Student: The site we want to cover mixes two kinds of chemistry. Greasy side chains from a helix and from neighbouring strands lie side by side, with lysines and arginines scattered among them. A binder has to bury the first kind without wasting the charge of the second. The target is the PC4 C-terminal domain-containing protein (transcriptional coactivator p15) from Autobranchia, and the binder is a nanobody.
The target sequence is: MTSSSSCGSIGFHRSKFVQAKEWKDQIRIDVREWELKDGKLIPTRKGISLSLNRWKLLTNSFDKLDQALAEQKDHSSHLGRNVYSSVQARANCVNIRQYWLPPNETEVVPTRKGITLRPGEYAKLKDVASVIGDFVPELNSIVPCPYSSDHQNQLGFLRCSECNPDNFLVW
The starting nanobody, our first template, is: QVQLQESGGGLVQAGGSLRLSCAASGSILRLNPAGWYRQAPGKQREFVAISGLLSTKYAGSVKGRFTISRDNAKNTVYLQMNSLEPEDTAVYYCNVIRGDEDYWGQGTQVTVSA

Predicted structure:
């Protein structure tokens, strides 16, 4: 029985790539769909660029994402500011995506800035994560914002635009 | 300044094999997608193969015969070409994509004789 894939399109000409890139003197990890169009590979808008902090939090969420996939349960992990990793049990996929809170609403909604990974693609992302520190050594010294000493108390956490998922005014 | 240097081209008989190499300056091959394109006389440049960290893709005409690989310690990407046909005759170009910039080598000639 083939299940309907709502994680993303299945296409002969689609590829998902991870790359490091520099933007405003910061290294970012870009996870993005690329498409073969008229004989040339080009990047699409289906992707997300993660700071090293958010990348580290993503890798810290792998155990919970794995458990959610195995148990067929929904799960969501905050990666900083308006970015989350999640499992949508009905779709059997991992999602890494930016969200926003519409005016006068109480629930956030997804934006187009994100990527959805089938379990095999997610497994390859984990493979990349296991070796990426050899290529981006800056990751070895990162302490994610929520784990820093000045954010372990309630006041530091509540004031941080990155750590506090309810700080919508800075989104 | 990114420099890409292809090598390994030459003349080979149909059915033979060649291995192309592309040595990159600096660490540009660290995480960036890298691949191969080719251009036969009078034709547009066409995609051959690309290697990213999550996936590898091949043009349909070379799938099963060509294999792309990379050695990040040597900052080099390779194209192993087996079962070569005269239709594979072309100049082969190494390509690295960094951000919105494409970087290209000068090319290496592959000629496959009947």
């Amino acid at each position: 029985m083939t299940s309907s894939s709502s994680c993303g399109s299945i296409g002969f000409h689609r590829s998902k790539f991870v790359q490091a890139k520099e933007w405003k003197d910061q290294i970012r990890i870009d996870v993005r769909e690329w498409e073969l169009k008229d004989g040339k590979l080009i990047p699409t808008r289906k992707g997300i660029s993660l700071s090293l902090n958010r990348w580290k939090l993503l890798t810290n969420s792998f155990d919970k994402l794995d458990q959610a996939l195995a148990e067929q349960k929904d799960h969501s992990s905050h990666l900083g500011r308006n970015v989350y990793s999640s499992v949508q049990a009905r779709a059997n996929c991992v999602n890494i995506r930016q969200y926003w809170l519409p005016p006068n609403e109480t629930e956030v909604v997804p934006t187009r800035k994100g990527i959805t990974l089938r379990p095999g693609e997610y497994a390859k992302l984990k493979d990349v994560a296991s070796v990426i520190g050899d290529f981006v050594p800056e990751l070895n010294s990162i302490v994610p914002c929520p784990y820093s000493s000045d954010h372990q108390n309630q006041l530091g956490f509540l004031r941080c635009s990155e750590c506090n998922p309810d700080n919508f005014l800075v989104w | 300044q990114v420099q890409l240097q292809e090598s390994g081209g030459g003349l080979v008989q149909a059915g033979g094999s060649l291995r192309l190499s592309c040595a990159a300056s600096g660490s540009i091959l660290r995480l960036n997608p890298a691949g191969w394109y080719r251009q036969a006389p009078g034709k547009q440049r066409e995609f051959v193969a690309i290697s990213g960290l999550l996936s590898t893709k091949y043009a349909g005409s070379v799938k099963g015969r060509f294999t792309i690989s990379r050695d990040n310690a040597k900052n080099t990407v390779y194209l192993q070409m087996n079962s070569l046909e005269p239709e594979d005759t072309a100049v082969y170009y190494c390509n690295v994509i960094r951000g919105d910039e494409d970087y290209w080598g000068q090319g290496t000639q592959v000629t496959v004789s009947a």
How do we know what each replacement does?

Tutor: Only by computation. A structure prediction model supplies the complexes, and its scoring of the interface supplies every effect on binding; nothing here is measured. Numbers simply count along each chain as shown.

Student: Then take Leu31Tyr+Lys57Tyr, one replacement in CDR1 and one in CDR2. Does the pair leave the binder's affinity intact?

Tutor: No, predicted affinity drops, and the template stays. In it, Leu31 lies against the target's Ala20 and Ile132, while Lys57 only grazes the strand around Arg14 and Ser15. The model doesn't place either tyrosine reliably. Tyrosine is bulkier than leucine, which may suit the spot beside Ala20 poorly, but the two changes can't be separated.

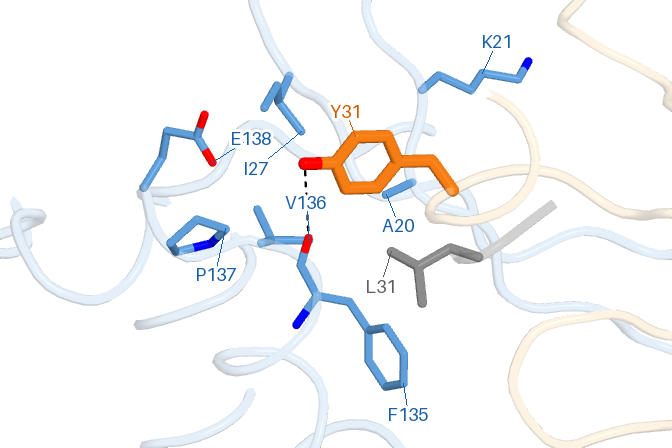
Leu31Tyr, with the old side chain in gray, the new one in orange and target residues including Ala20, Ile27 and Phe135 in blue. Only one of the repeated predictions is pictured each time, with dashes for its possible hydrogen bonds; the text follows the consensus of the predictions, so the two can differ.

Student: Next is Ser55His in CDR2. Does it strengthen binding to the target?

Tutor: No, binding is predicted to get weaker, so the template is unchanged. The side chain of Ser55 hydrogen-bonds to the backbone of the target's Lys16. Histidine has no dependable modelled position there. It can carry some positive charge, which would be unwelcome so near a lysine; that is an inference.

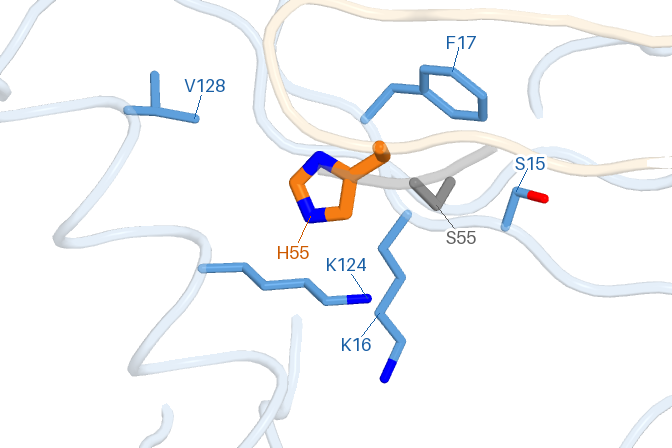
Ser55His near the target's Lys16, Phe17 and Val128.

Student: What does Arg30Gln+Leu31Phe, two neighbours in CDR1, do to the strength of the complex?

Tutor: It weakens it greatly, by the model's estimate, and the template stands. Arg30 lies on the target's Phe135 and its side chain hydrogen-bonds to that residue's backbone. Leu31 covers Ala20 and Ile132. Neither new side chain is placed with confidence. Glutamine gives up arginine's charge and phenylalanine adds bulk, but the result doesn't say which matters more.

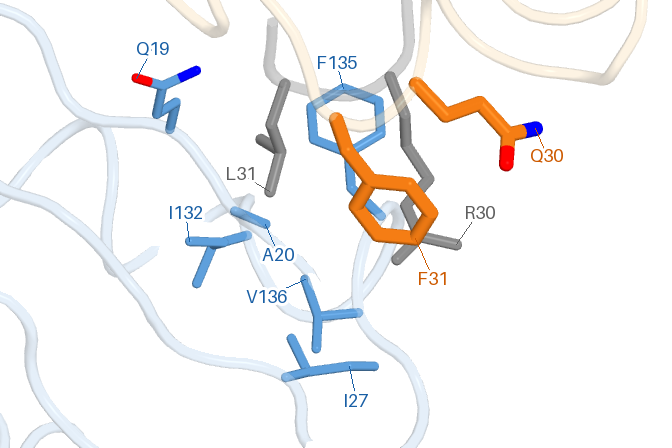
Arg30Gln and Leu31Phe beside the target's Ala20, Ile132 and Phe135.

Student: How does Arg30Ala+Leu53Phe stack up against the template?

Tutor: Behind it, the predictions say, so the template is kept. Alanine is too short to replace what Arg30 does at the target's Phe135. Leu53, in CDR2, rests on Val128 of the target's helix, and phenylalanine would have to fit a larger ring there. The pose of both new residues is uncertain, and the loss can't be divided between them.

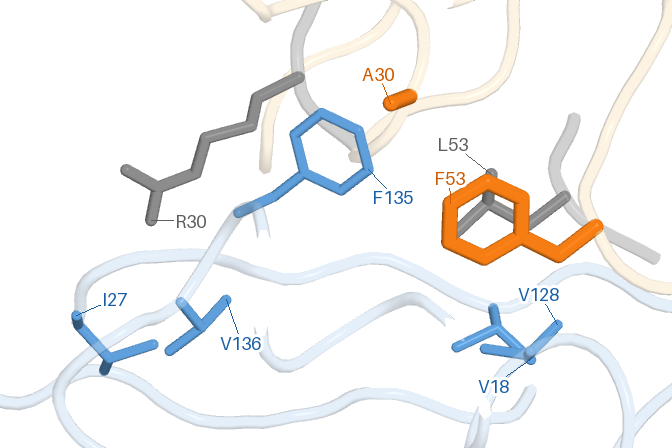
Arg30Ala and Leu53Phe near the target's Val128 and Phe135.

Student: How would you evaluate Leu31His+Leu54Gln, one replacement in CDR1 and one in CDR2?

Tutor: It probably underperforms the template by a wide margin, and isn't carried forward. Leu54 is the busiest residue in CDR2: it touches the target's Lys16, Phe17, Val18, Lys124 and Leu125, bridging strand and helix. Leu31 covers Ala20 and Ile132. Both replacements put polar groups where leucine was buried against largely greasy neighbours, a likely cost, though the model can't say where either one settles.

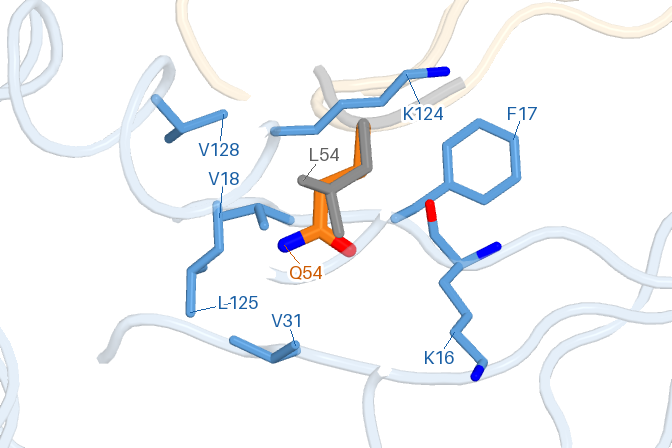
Leu54Gln, laid onto the earlier design's pose, among the target's Phe17, Val18, Leu125 and Val128.

Student: Now CDR3, with Asp102Trp alone. Does affinity survive?

Tutor: No, it is predicted to drop, and the template remains. Asp102 forms a salt bridge with the target's Lys40. Tryptophan has no charge to offer that lysine, and its modelled position is unreliable. Losing the charge pair is the simplest explanation.

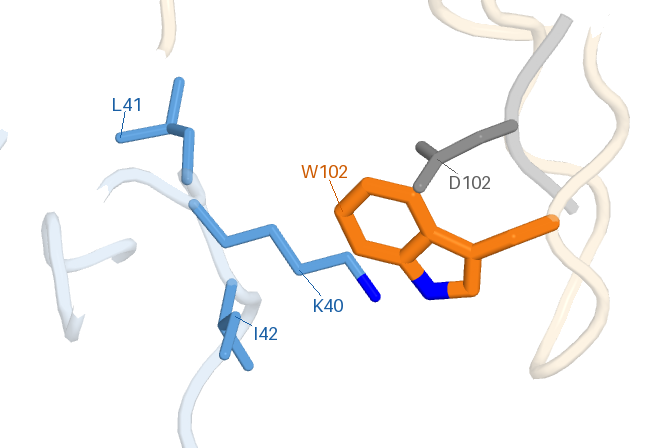
Asp102Trp beside the target's Lys40, Leu41 and Ile42.

Student: What about Leu54His+Asp102Glu, which keeps an acid at 102? Does that strengthen binding?

Tutor: No, binding is predicted to become much weaker, and the template holds. Glutamate keeps the negative charge that Asp102 offers Lys40, but on a longer side chain. Histidine replaces a greasy residue that touches both strand and helix with a more polar one. That second change looks costly, yet neither side chain is confidently placed and the pair doesn't isolate a culprit.

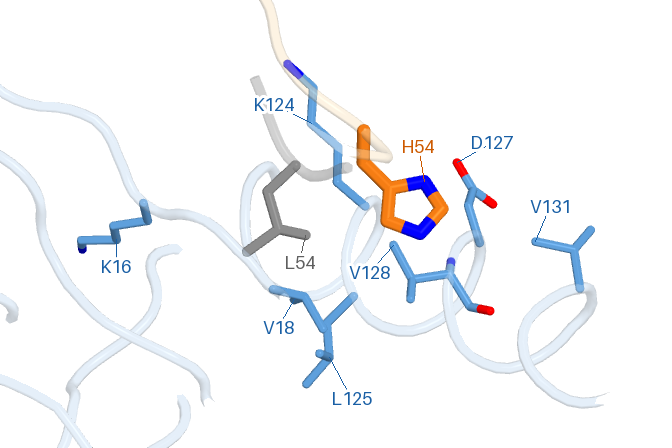
Leu54His, laid onto the earlier design's pose, near the target's Val18, Leu125 and Val128.

Student: Ser55Gln+Gly99Leu changes CDR2 and CDR3 together. What does it do to the strength of the complex?

Tutor: Nothing notable, according to the model, so the template isn't replaced. The contacts do shift. Gln55 lies on the target's Phe17, and its side chain hydrogen-bonds to the backbone of Val18 instead of Lys16. Leu99 reaches Trp23, where Gly99 had only skimmed Gln19. Leu31 also meets Ile27, and Lys57 hydrogen-bonds to Ser15. Why so many additions bring no gain, the contacts don't reveal.

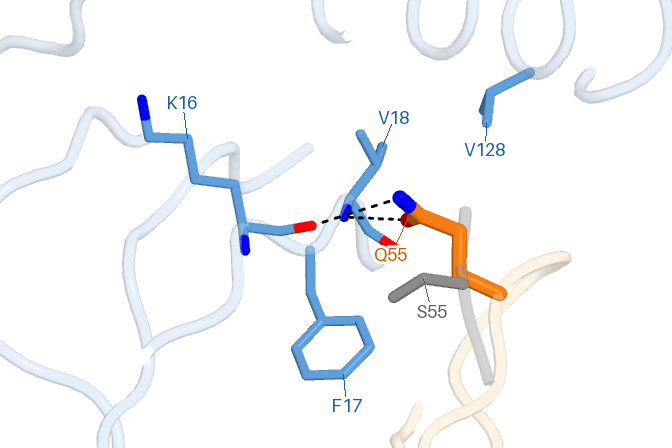
Ser55Gln at the target's Lys16, Phe17 and Val18, with the old binder laid onto the new pose.

Student: And Asn32Asp+Ile50Ser, in CDR1 and CDR2: how does it compare with the template?

Tutor: Far behind it on predicted binding, so the template stays. Ile50 is wedged against the target's Phe17 and Leu41, whereas Asn32 makes only light contact with Gln19 and Ala20. Serine is small and polar, so it probably fills that greasy spot badly. Still, the aspartate arrived at the same time, and neither residue has a trustworthy pose.

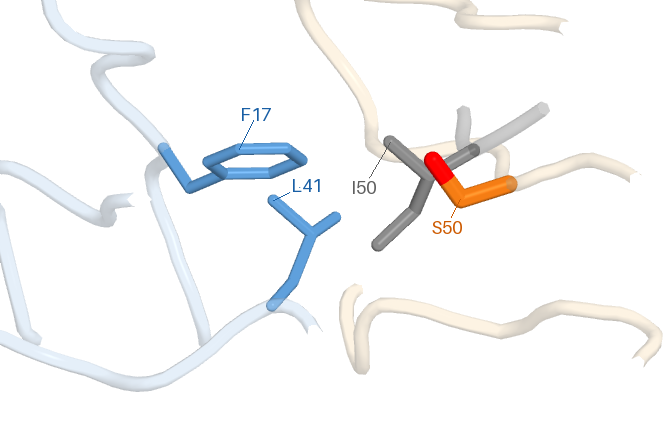
Ile50Ser facing the target's Phe17 and Leu41.

Student: Leu54Asn comes on its own. How would you evaluate it?

Tutor: It probably underperforms the template badly, and is dropped. With a single replacement, the loss belongs to position 54. Leucine's contacts with Lys16, Phe17, Val18, Lys124 and Leu125 of the target are mostly greasy ones, and asparagine is polar. That mismatch is the likely reason, although the model doesn't settle on a position for the new side chain.

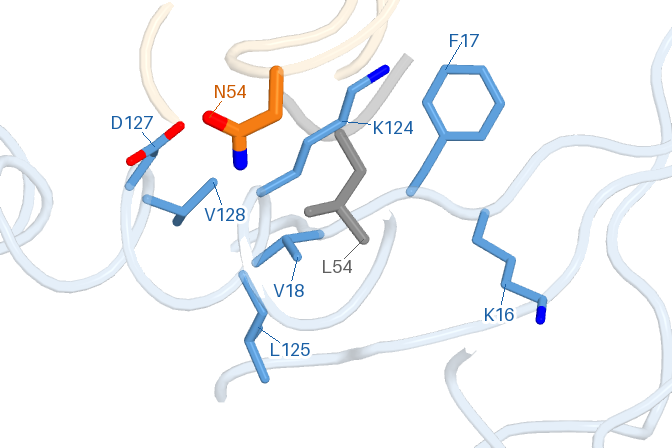
Leu54Asn, laid onto the earlier design's pose, with the target's Phe17, Val18, Leu125 and Val128.

Student: Does Ile50Tyr+Gly52His, both in CDR2, leave affinity intact?

Tutor: No, the prediction is a drop, and the template is retained. Ile50 touches the target's Phe17 and Leu41; Gly52 merely brushes Phe17. Both replacements are much larger than what they replace, so crowding is plausible. With neither one placed confidently, it can't be pinned on one position.

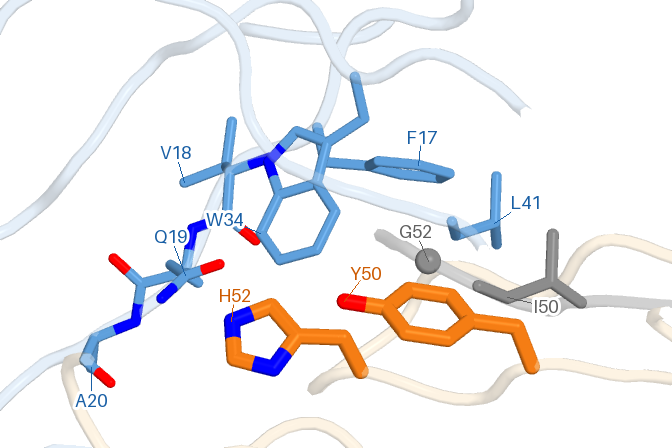
Ile50Tyr and Gly52His near the target's Phe17, Trp34 and Leu41.

Student: Does Ile97Tyr in CDR3 strengthen binding?

Tutor: No, predicted binding stays about the same, and the template is unchanged. Ile97 lies on the target's Trp34. Tyr97 keeps that contact, adds Pro43, and its side chain hydrogen-bonds to the backbone of Leu41. The binder's Trp104 also comes to rest on Lys40. Meanwhile, Arg30 loses its hold on the face of Phe135. Gains and loss may offset each other.

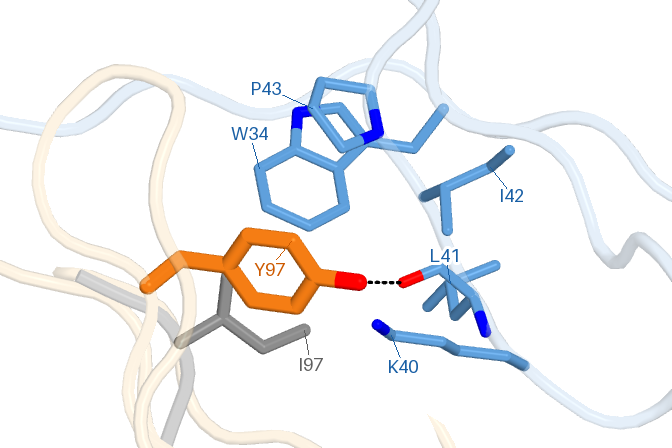
Ile97Tyr against the target's Trp34, Leu41 and Pro43.

Student: Arg30Ile+Pro33Leu returns to CDR1. What happens to the strength of the complex?

Tutor: Nothing notable is predicted, so it isn't carried forward. Ile30 still lies on the target's Phe135 but can't make arginine's side-chain hydrogen bond to that residue's backbone. Leu33 keeps proline's contacts with Phe17 and Gln19 and adds Trp34. Ile97 also gains a hydrogen bond from its own backbone to Gln19. A lost polar contact and some added greasy contact could balance out.

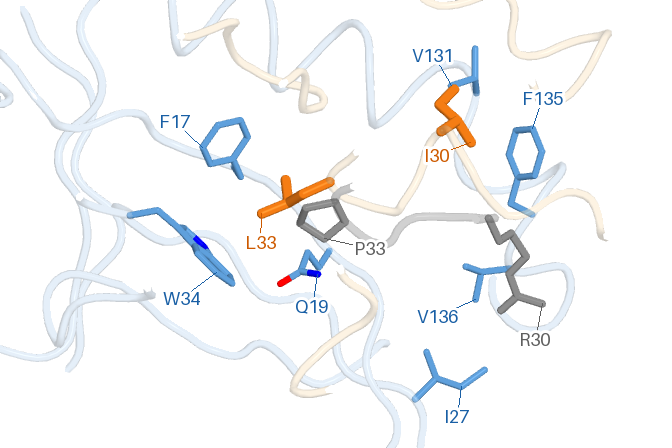
Arg30Ile and Pro33Leu with the target's Phe17, Gln19, Trp34 and Phe135.

Student: Pro33Leu comes back in Pro33Leu+Ser55Asp. How does this pair stack up?

Tutor: Ahead of the template on predicted binding, so it becomes the new template. Leu33 touches the target's Gln19 and Trp34. Asp55 lies on Phe17, and its side chain hydrogen-bonds to the backbone of Val18. Leu31 now reaches Ile27, Lys57 reaches Phe17 and Trp104 reaches Lys40, while Arg30 comes off the face of Phe135. An acid near the target's basic strand is a sensible match, but the credit belongs to the pair.

Student: Didn't Gln55 make those same two contacts without any gain?

Tutor: Yes, with a different partner. So the contacts at 55 can't explain the improvement by themselves.

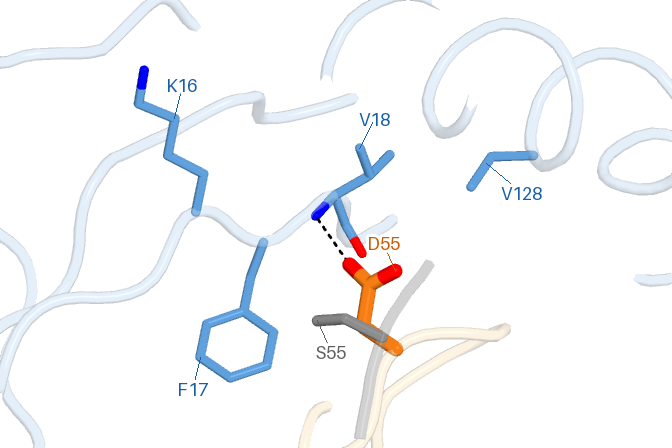
Ser55Asp at the target's Lys16, Phe17 and Val18, with the old binder laid onto the new pose.

Student: On this new template, how would you evaluate Leu31Thr?

Tutor: It probably outperforms the template, and takes its place. Leu31 had been touching the target's Ala20, Glu22 and Ile27. Thr31 touches Gln19, Ala20 and Phe135, and its side chain hydrogen-bonds to the backbone of Ala20. Around it, Leu33 regains Phe17, Leu53 reaches Val131 and Leu54 reaches Asp127. There are losses too: Arg30's salt bridge with Glu138, Asp55's hydrogen bond to Val18 and Lys57's contact with Phe17. A small side chain that can also hydrogen-bond seems to suit this spot.

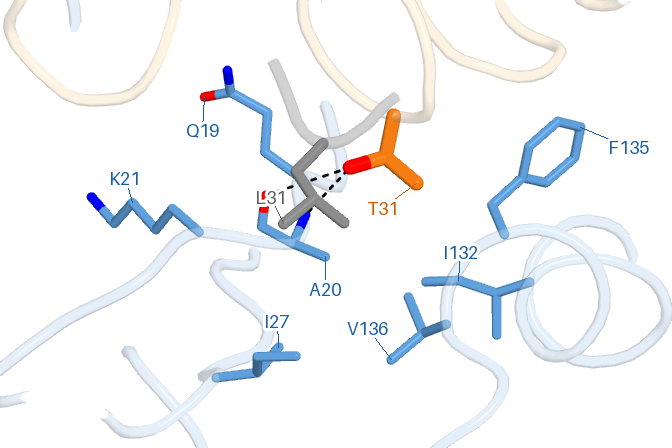
Leu31Thr beside the target's Gln19, Ala20 and Phe135.

Student: Does Ile50Leu+Leu54Ser, in CDR2, leave affinity intact?

Tutor: No, affinity is predicted to fall steeply, and the Thr31 template stays. Leu50 keeps isoleucine's contacts with the target's Phe17 and Leu41. Ser54 is the visible change: leucine had been resting on Asp127, Val128 and Val131 of the helix, and serine, shorter and polar, scarcely reaches it. That makes position 54 the likelier source of the loss, though the pair doesn't prove it.

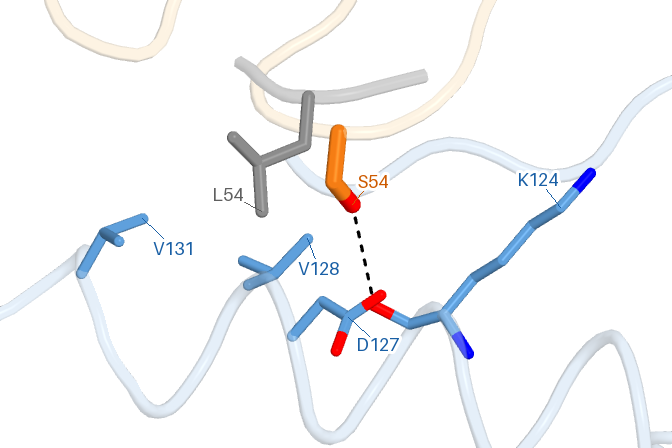
Leu54Ser facing the target's Asp127, Val128 and Val131.

Student: Does Arg30Lys+Gly99Asn, in CDR1 and CDR3, strengthen binding?

Tutor: Yes, the model expects stronger binding, and this pair becomes the template. Asn99 lies on the target's Glu22, and its side chain hydrogen-bonds to that residue's backbone; Gly99 had no side chain to do so. Next door, Asp100 gains a salt bridge with Lys21. In exchange, Ile97's backbone hydrogen bond to Gln19 goes, and Lys30 makes only slight contact with Phe135, without arginine's hydrogen bond. The new polar contacts are all in CDR3, which hints at Asn99, but the two replacements weren't tried apart.

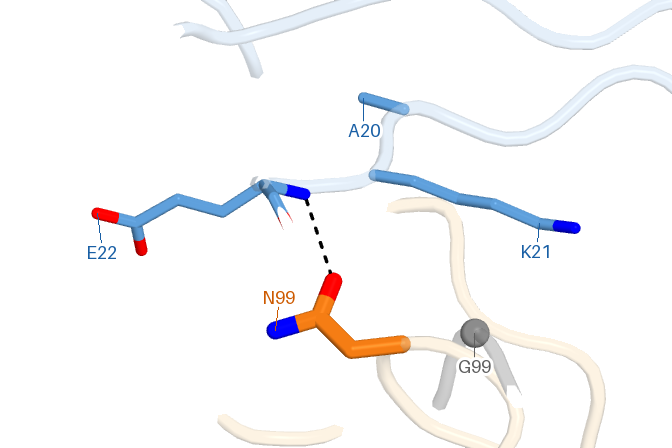
Gly99Asn near the target's Ala20, Lys21 and Glu22.

Student: What does Thr31Met+Leu33Ser do to the strength of the complex?

Tutor: It weakens it severely, in the model's view, and the template is kept. Thr31 had hydrogen-bonded to the backbone of the target's Ala20 and touched Ile132 and Phe135; Met31 keeps only Ala20. Leu33 had covered Phe17, Gln19 and Trp34; Ser33 just skims Gln19. Leu53 and Leu54 also lose their contacts with Val131 and Asp127. Polar and greasy have traded places here, probably the wrong way round, with the blame shared.

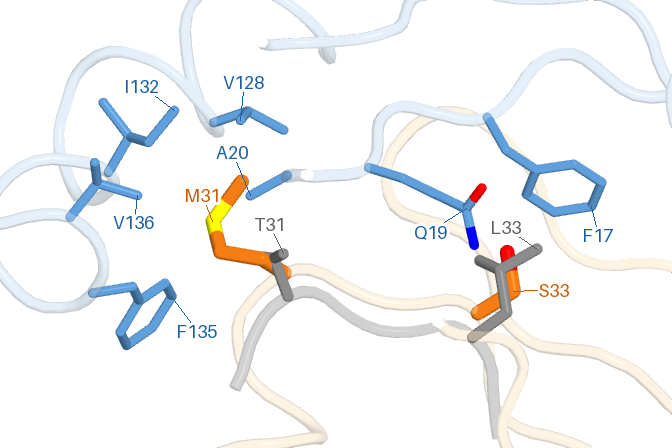
Thr31Met and Leu33Ser near the target's Phe17, Gln19, Ala20 and Phe135.

Student: So which design finishes as the best?

Tutor: The one carrying Arg30Lys, Leu31Thr, Pro33Leu, Ser55Asp and Gly99Asn. Its predicted binding is far better than the starting nanobody's, and its modelled interface is confident. Whether it binds in reality is unknown.
The final sequence is: QVQLQESGGGLVQAGGSLRLSCAASGSILKTNLAGWYRQAPGKQREFVAISGLLDTKYAGSVKGRFTISRDNAKNTVYLQMNSLEPEDTAVYYCNVIRNDEDYWGQGTQVTVSA

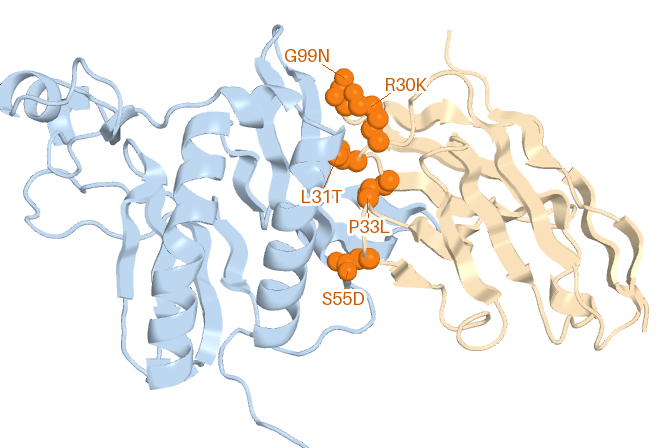
The whole final complex, with the target in pale blue, the binder in pale orange and the side chains that differ from the start as orange spheres.

Student: What, then, does this target want from a binder?

Tutor: The predictions favor a greasy centre with polar and charged contacts placed around it. Position 54 is the clearest case: it wants leucine against the helix. Asparagine alone costs a great deal, and glutamine, histidine and serine all sit in pairs that fare very badly. Position 50 wants a medium-sized greasy residue against the target's Phe17 and Leu41; serine and tyrosine both appear in losing pairs. Leucine at 33 looks useful over Phe17 and Trp34, although it was never tested alone. Position 97 accepts isoleucine or tyrosine on Trp34.

Student: And the polar positions?

Tutor: At 31, the predictions favor threonine, small and able to hydrogen-bond; the pairs bringing tyrosine, phenylalanine, histidine or methionine there all lose. At 102, keep aspartate facing the target's Lys40, since tryptophan alone weakens predicted binding; glutamate remains unresolved. At 55, aspartate is in the final design and histidine is disfavored, but aspartate's own share is unknown. Asparagine at 99, beside Asp100 and its partner Lys21, looks promising with the same reservation, because Lys30 came with it. What to avoid, then, is a polar side chain at 54, a bulky one at 31, and an uncharged one in front of Lys40.